# Tuning an antibody against ribosomal protein bS6

The target is bacterial small ribosomal subunit protein bS6: MAKVTANYEVVYIVDPAQGEESIAAMVAKFKALAEQHGSAVEVEEWGARKLAYPINYKNDGYYVLMTFTSGPEFPKELDRVLGITEGVMRSMIVCKGE

The starting antibody Fv is: VH: QVQLVQSGAEVKKPGASVKVSCKASGYTFTDYAMNWVRQATGQGLEWMGWMDPENGKTGYAQKFQGRVTMTRNTSISTAYMELSSLRSEDTAVYYCARDSYPSYFPELFSFGVWGQGTTVTVSS VL: QSVLTQPPSVSAAPGQKVTISCSGSSSNSGSFIVYWYQQLPGTAPKLLIYSNKRRPSGIPDRFSGSKSGTSATLGITGLQTGDEADYYCGTDEQTDEVTAVFGGGTKLTVL

In silico complex, binder last:
Amino acid sequence: MAKVTANYEVVYIVDPAQGEESIAAMVAKFKALAEQHGSAVEVEEWGARKLAYPINYKNDGYYVLMTFTSGPEFPKELDRVLGITEGVMRSMIVCKGE
Amino acid sequence: QVQLVQSGAEVKKPGASVKVSCKASGYTFTDYAMNWVRQATGQGLEWMGWMDPENGKTGYAQKFQGRVTMTRNTSISTAYMELSSLRSEDTAVYYCARDSYPSYFPELFSFGVWGQGTTVTVSS
Amino acid sequence: QSVLTQPPSVSAAPGQKVTISCSGSSSNSGSFIVYWYQQLPGTAPKLLIYSNKRRPSGIPDRFSGSKSGTSATLGITGLQTGDEADYYCGTDEQTDEVTAVFGGGTKLTVL
């Protein structure tokens, strides 16, 4: 039976204190993970942005948008991996439908 | 279906206050930030502020600091905008607009759902 | 001056293509994220494009968005008389406070 696929968006915020090289490696890692489990992967780095309220006493975050198409299991795995990745301050995955 | 239904038109005198309500349905009210936007007749859109219904935190446009208060009542899924010390230039249609992203990202101002608007007229 | 500048009006014939520009003032830096709204006469605004180029469900692909630096463009092809509306761009302002801002709006006339 065919798996139901949907369009997803993830916005994640990375601690900018890691430095450019560490951030670039992290973005590449999550992009590659999405490419392994889904399709139509796009990444847009929104860069450093002020937070409306601090996260762990930090007032800035590095925002990344990634969009992809996948079955429902990959967003669950992505959420788990984002949640345990050092330097990811906040993340959110939204299903945008088919 | 996601819907925002606002309170009815108001006529106020200068110096008074107005409180506009915005009742949400069709989604979990506390999951998405609520924004308020106004539009004077024949003018453009003007953002007034956001309110996070989960915790009540707000961010107001500088122009309205000290005059606007945005609140909510989560038990009835309703957001409120109160504007005090009204002047004739506050005559406008006031909209509530829901952010398309969950409320813990209120910095992402994508207004996917709009109320029908509430006309507030300030005249002597 | 305003953070977002739009032409006050544009016009084109039915079936034609039109573009509407939206320019941020200086140092909106690398985080310029643009949204587009359509406001038909007598109605509330409607989200047309989010996150620079994404279309919400139900928005036809003849509406497109693009961004380069601090400039953004809404493109509309196959113009219909029902597209006659005011169009607003919006973004956030990353100064001392995180706030939203709208452009001044562009009136589209379909002749």

The target site spans strands bearing nonpolar Val11, Trp46, Leu65 and Met92 among charged Glu9, Glu44, Arg49 and Arg90, plus a loop holding Ala52 and Tyr53. Numbering is sequential along each chain. All structures and binding outcomes here are computed predictions, not measurements.

## 1. Heavy-chain P106I, light-chain R54V

True or false: these mutations strengthen binding. False; predicted binding is essentially unchanged. The isoleucine keeps proline's contact with target Tyr53 but loses Ala52, and the valine gives up a salt bridge to target Glu42. A new hydrogen bond from heavy-chain Asp52 to target Tyr53 may compensate.

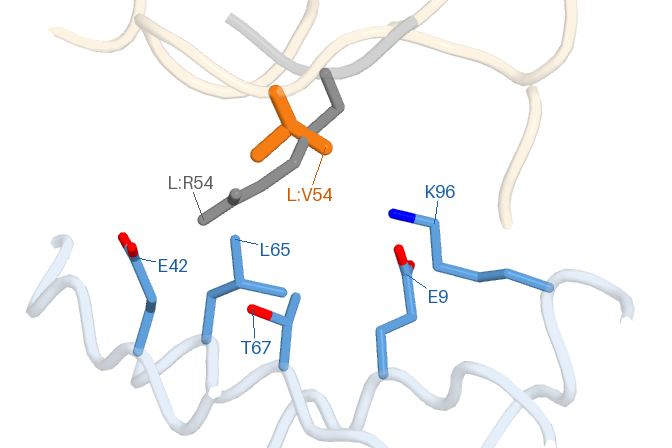
Light-chain R54V, old side chain gray and new orange, with target Glu42, Leu65 and Lys96 in blue. Dashes in these pictures mark polar contacts in a single prediction; the description keeps to bonds found in a majority of the models.

## 2. Heavy-chain P102V and Y104V

What effect should these valines have on binding? Essentially none is expected. The first replaces proline against target Met92. The second loses tyrosine's Met92 contact but still rests on target Arg90, adding a backbone hydrogen bond. Neither ring seems essential.

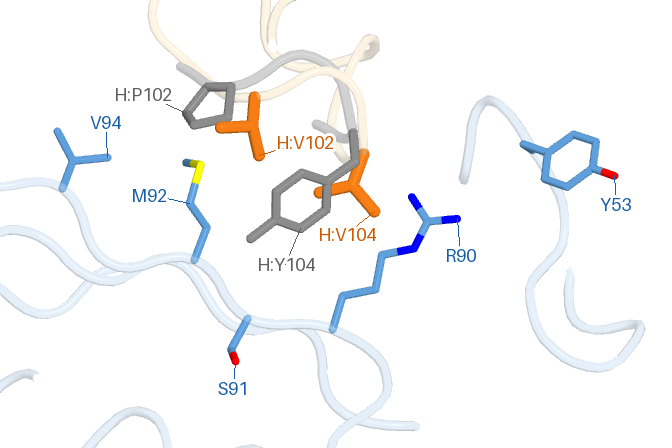
Heavy-chain P102V and Y104V with target Arg90 and Met92.

## 3. Light-chain Y50F, Q94K and V98W

Is this trio favorable for binding? No, it is predicted to be strongly unfavorable. No reliable complex emerges, so explanations are tentative. Phenylalanine lacks the hydroxyl that bonds target Glu9, lysine brings positive charge near target Arg49 and Lys50, and tryptophan may crowd Lys50.

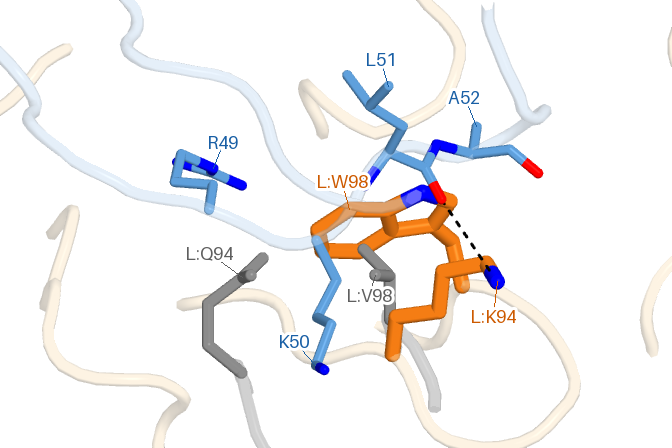
Light-chain Q94K and V98W with target Arg49 and Lys50.

## 4. Heavy-chain P106I, light-chain S31Y and I33L

Is binding lost with these mutations? No, predicted binding improves, and this becomes the working design. The tyrosine keeps serine's backbone hydrogen bond to target Arg49 and spreads over Glu45, Trp46 and Gly47. The leucine reaches target Arg49 as well as Trp46, while heavy-chain Ile106 retains target Ala52 but loses Tyr53. Broader burial around Trp46 plausibly helps, though no mutation is tested alone.

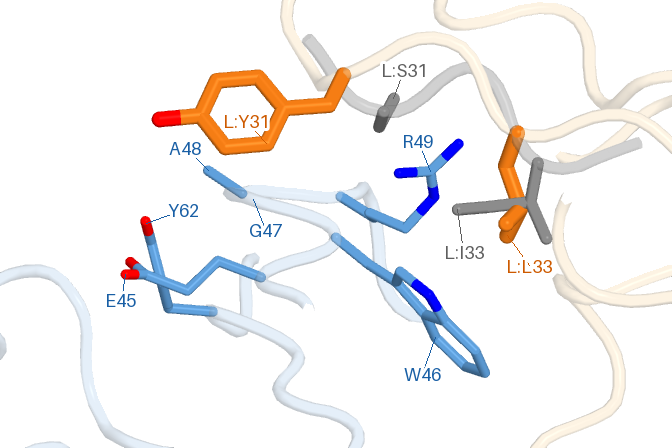
Light-chain S31Y and I33L with target Glu45, Trp46 and Arg49.

## 5. Heavy-chain S103D and Y104N, light-chain N52R

What do these mutations do to affinity? They lower it in the model. The asparagine keeps a backbone hydrogen bond to target Arg90 but loses tyrosine's packing, and the aspartate only grazes the target. The arginine turns a hydrogen bond with target Glu44 into a salt bridge, which apparently cannot compensate.

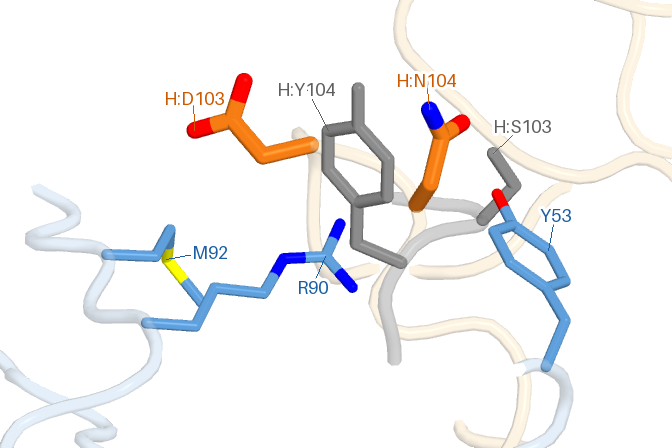
Heavy-chain S103D and Y104N with target Arg90 and Met92.

## 6. Heavy-chain F105V, light-chain R54H

Does this pair make the binder less effective? No, it is predicted to be about equally effective. Valine abandons phenylalanine's broad contact with the target patch around Val11, Ile13 and Met92. Histidine replaces an arginine now lying on target Leu65 and Thr67, keeping Leu65 and adding a hydrogen bond to Glu44. The effects may cancel.

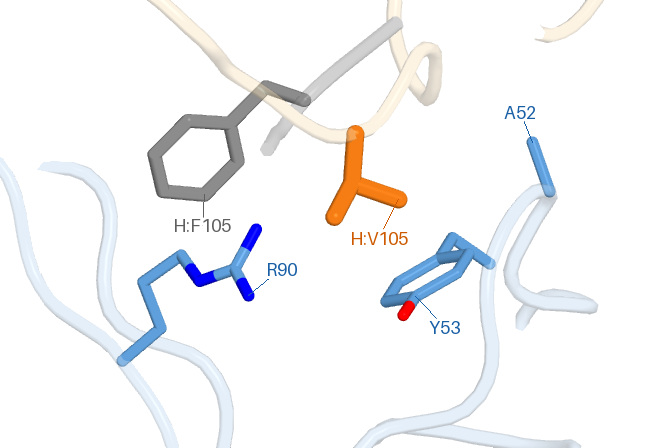
Heavy-chain F105V with target Tyr53 and Arg90, the old binder overlaid on the new pose.

## 7. Light-chain S29T and Y50W

True or false: this pair strengthens binding. False; predicted binding is far weaker, with no dependable pose. The serine has no steady target contact, whereas the tyrosine hydrogen-bonds target Glu9 and Lys96. Bulkier tryptophan probably cannot reproduce that geometry.

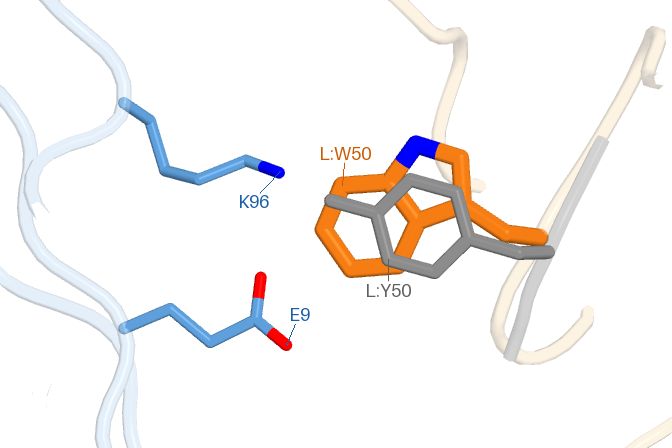
Light-chain Y50W overlaid on the earlier pose, with target Glu9 and Lys96.

## 8. Heavy-chain K57E, light-chain L33Q and D92N

How is binding expected to respond? It should diminish. The glutamate loses lysine's hold on target Ala52 and Tyr53. The glutamine hydrogen-bonds target Trp46 but leaves Arg49, and neutral asparagine forfeits the salt bridge to that same arginine. Any of these losses could contribute.

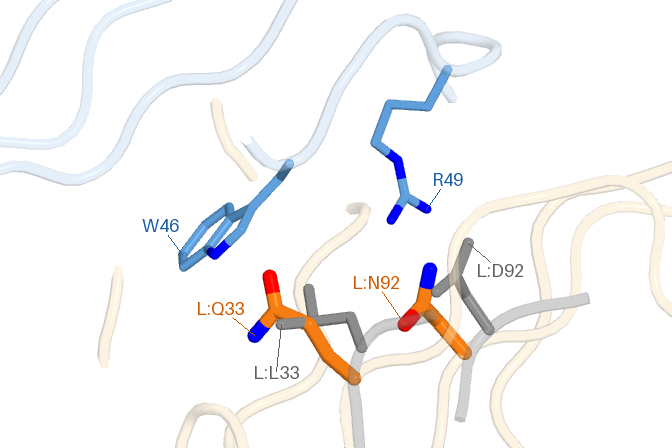
Light-chain L33Q and D92N with target Trp46 and Arg49.

## 9. Heavy-chain P102L, light-chain Y31E

Would you call these mutations favorable? The prediction is neutral. Leucine, like proline, sits against target Met92. Glutamate covers less surface than tyrosine but stays on target Trp46, and new backbone hydrogen bonds from its loop to target Trp46 and Ala48 may balance the loss.

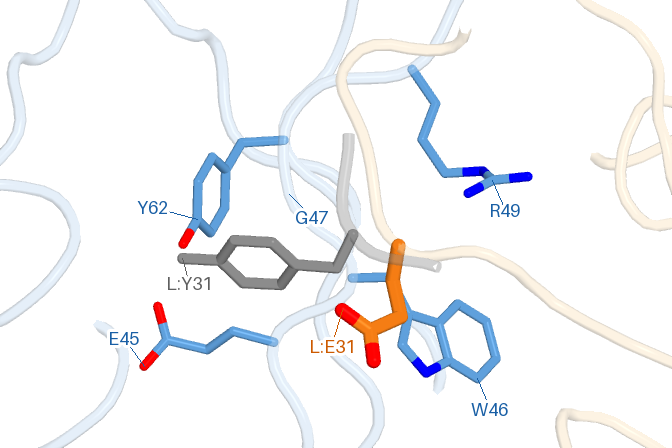
Light-chain Y31E with target Trp46 and Arg49.

## 10. Heavy-chain Y104G, light-chain R54Y

Is binding lost in this round? No, the model shows a gain, and both mutations join the working design. Light-chain Tyr54 preserves arginine's packing on target Leu65 and Thr67 and adds a hydrogen bond to Glu44, a combination suited to a ring with a hydroxyl. The glycine largely releases target Arg90, but its flexibility may let heavy-chain Ile106 and Glu107 make their new contacts with target Tyr53 and Ala52. Either mutation could be responsible.

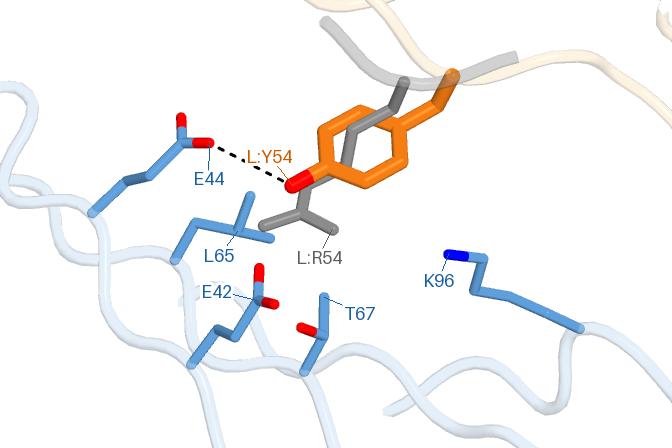
Light-chain R54Y with target Glu44, Leu65 and Thr67.

## 11. Light-chain Y31S and D96E

What happens to affinity here? Predicted affinity falls. Serine retains tyrosine's contacts with target Trp46 and Arg49, and either acid merely brushes target Lys50. These contacts explain little, although light-chain Lys53 also loses a salt bridge to target Glu44.

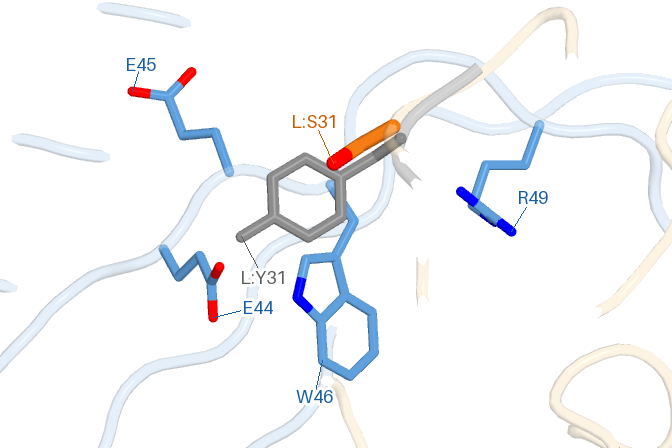
Light-chain Y31S with target Trp46 and Arg49.

## 12. Heavy-chain Y101M, light-chain Y50H

Does replacing these tyrosines make the binder less effective? Yes, according to the prediction. Methionine keeps target Met92 and adds Val11, while histidine still hydrogen-bonds target Glu9. The contacts do not account for the decline.

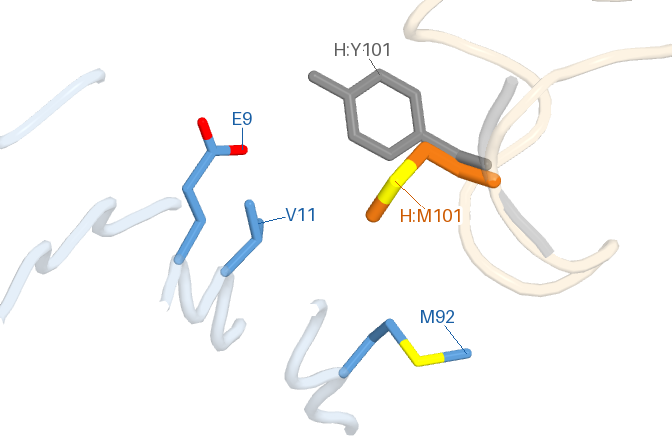
Heavy-chain Y101M with target Glu9, Val11 and Met92.

## 13. Light-chain L33F and D92A

True or false: these mutations tighten binding. False; modelled binding weakens greatly. Phenylalanine keeps leucine's contacts with target Trp46 and Arg49, but alanine offers Arg49 only a backbone hydrogen bond in place of a salt bridge. Lost charge pairing is a likely cause, alongside broken light-chain bonds to target Glu44.

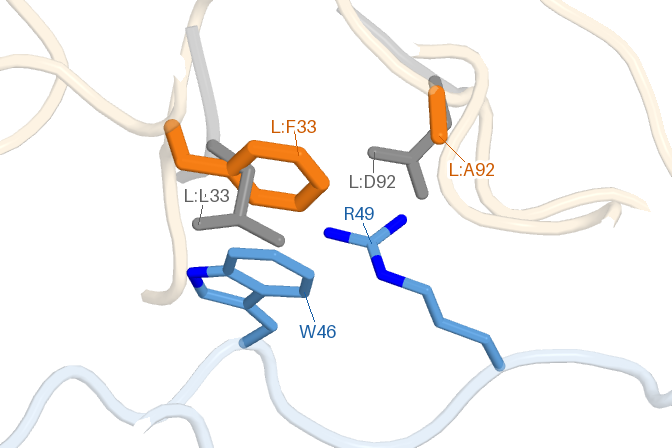
Light-chain L33F and D92A with target Trp46 and Arg49, the old binder overlaid on the new pose.

## 14. Light-chain Y31R and T95G

What would you expect from this pair? Binding is expected to diminish. Arginine trades tyrosine's packing on target Trp46 for a hydrogen bond to the Ala48 backbone, and its charge may sit poorly near target Arg49. Glycine preserves threonine's backbone bond to target Lys50.

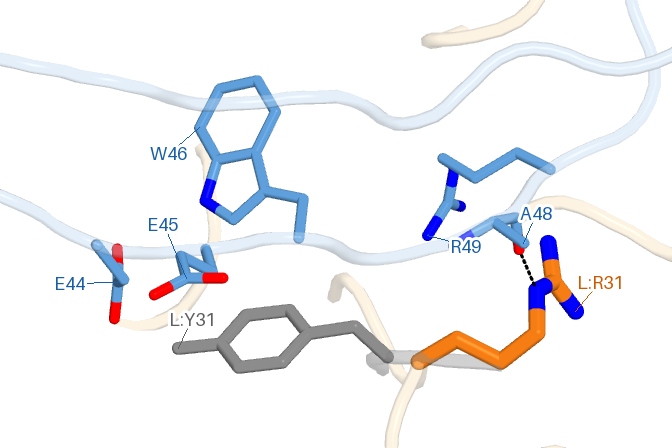
Light-chain Y31R with target Trp46, Ala48 and Arg49.

## 15. Heavy-chain D99N, light-chain T95G

Is this combination favorable? Yes, it is predicted to be, and both mutations enter the working design. Contacts do not explain why: heavy-chain position 99 has no steady target contact before or after, and glycine keeps the backbone bond to target Lys50. Since this round and the previous one share T95G, their difference points to the partner mutations.

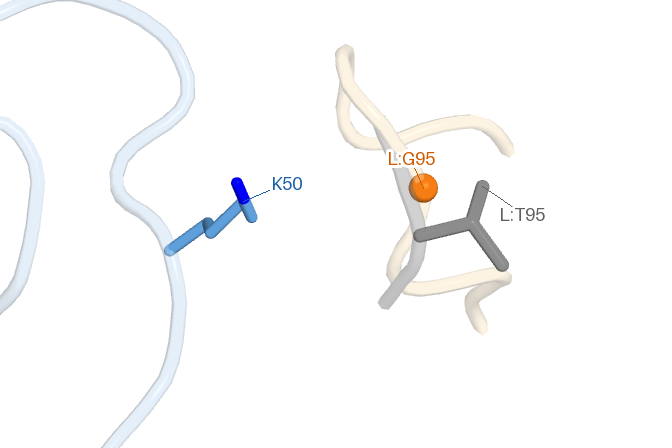
Light-chain T95G with target Lys50.

## 16. Heavy-chain G104R, light-chain L33Q

Is binding lost with this pair? Yes, computed binding declines sharply. Unlike glycine, the arginine lies against target Arg90, bringing like charges together. Glutamine again bonds target Trp46 while losing leucine's contact with Arg49, and light-chain Tyr31 loses its bond to that residue too. Both mutations may hurt.

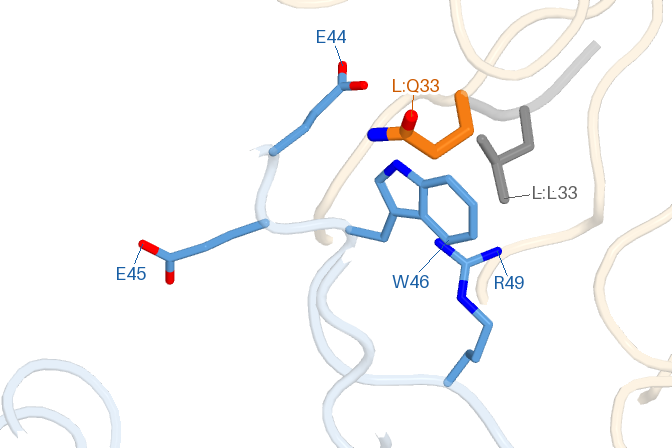
Light-chain L33Q with target Trp46 and Arg49.

## 17. Light-chain L33F, D92I and V98I

What does this trio do to affinity? It lowers predicted affinity greatly. Target Arg49 loses both leucine's packing and aspartate's salt bridge, while light-chain Ile98 simply replaces valine against target Lys50. Leaving Arg49 without its charge partner probably matters, and bonds to target Glu44 break again.

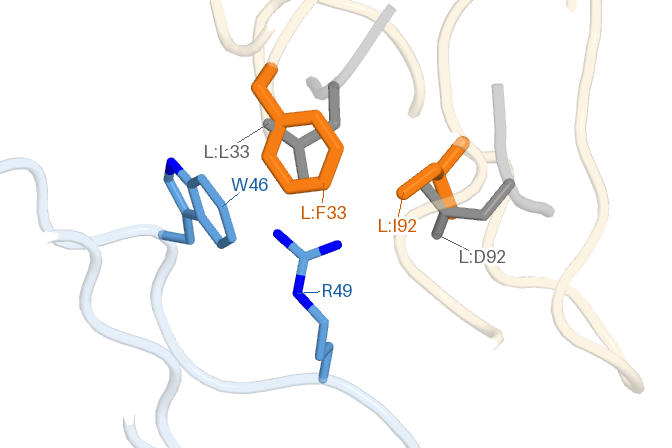
Light-chain L33F and D92I with target Trp46 and Arg49.

## What bS6 wants from a binder

The best design is the working design from round 15: VH: QVQLVQSGAEVKKPGASVKVSCKASGYTFTDYAMNWVRQATGQGLEWMGWMDPENGKTGYAQKFQGRVTMTRNTSISTAYMELSSLRSEDTAVYYCARNSYPSGFIELFSFGVWGQGTTVTVSS VL: QSVLTQPPSVSAAPGQKVTISCSGSSSNSGYFLVYWYQQLPGTAPKLLIYSNKYRPSGIPDRFSGSKSGTSATLGITGLQTGDEADYYCGTDEQGDEVTAVFGGGTKLTVL

It carries heavy-chain D99N, Y104G and P106I with light-chain S31Y, I33L, R54Y and T95G. Its interface is confidently modelled, and its predicted binding is far better than the start's.

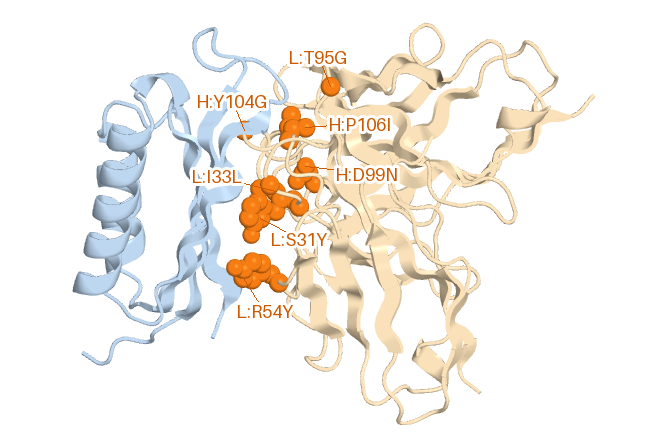
The final complex, target pale blue and binder pale orange, with mutated side chains as orange spheres.

The predictions favor surrounding target Trp46 and Arg49 with light-chain Tyr31, aliphatic Leu33 and negatively charged Asp92, though glutamate also appears tolerated at position 31. They also favor light-chain tyrosines at 50 and 54, hydrogen-bonding target Glu9 and Glu44.

Heavy-chain Tyr101, Pro102 and Phe105 give nonpolar cover to the target's Met92 patch, with some latitude at the latter two positions. Heavy-chain Lys57, Ile106 and Glu107 hold the target loop at Ala52 and Tyr53, and heavy-chain position 104 can be as small as glycine.

Because mutations come in groups, individual blame remains an inference. Still, the predictions disfavor neutralizing light-chain Asp92, replacing light-chain Tyr50, putting glutamine or phenylalanine at light-chain 33, and placing arginine at light-chain 31 or heavy-chain 104, beside the target's own arginines.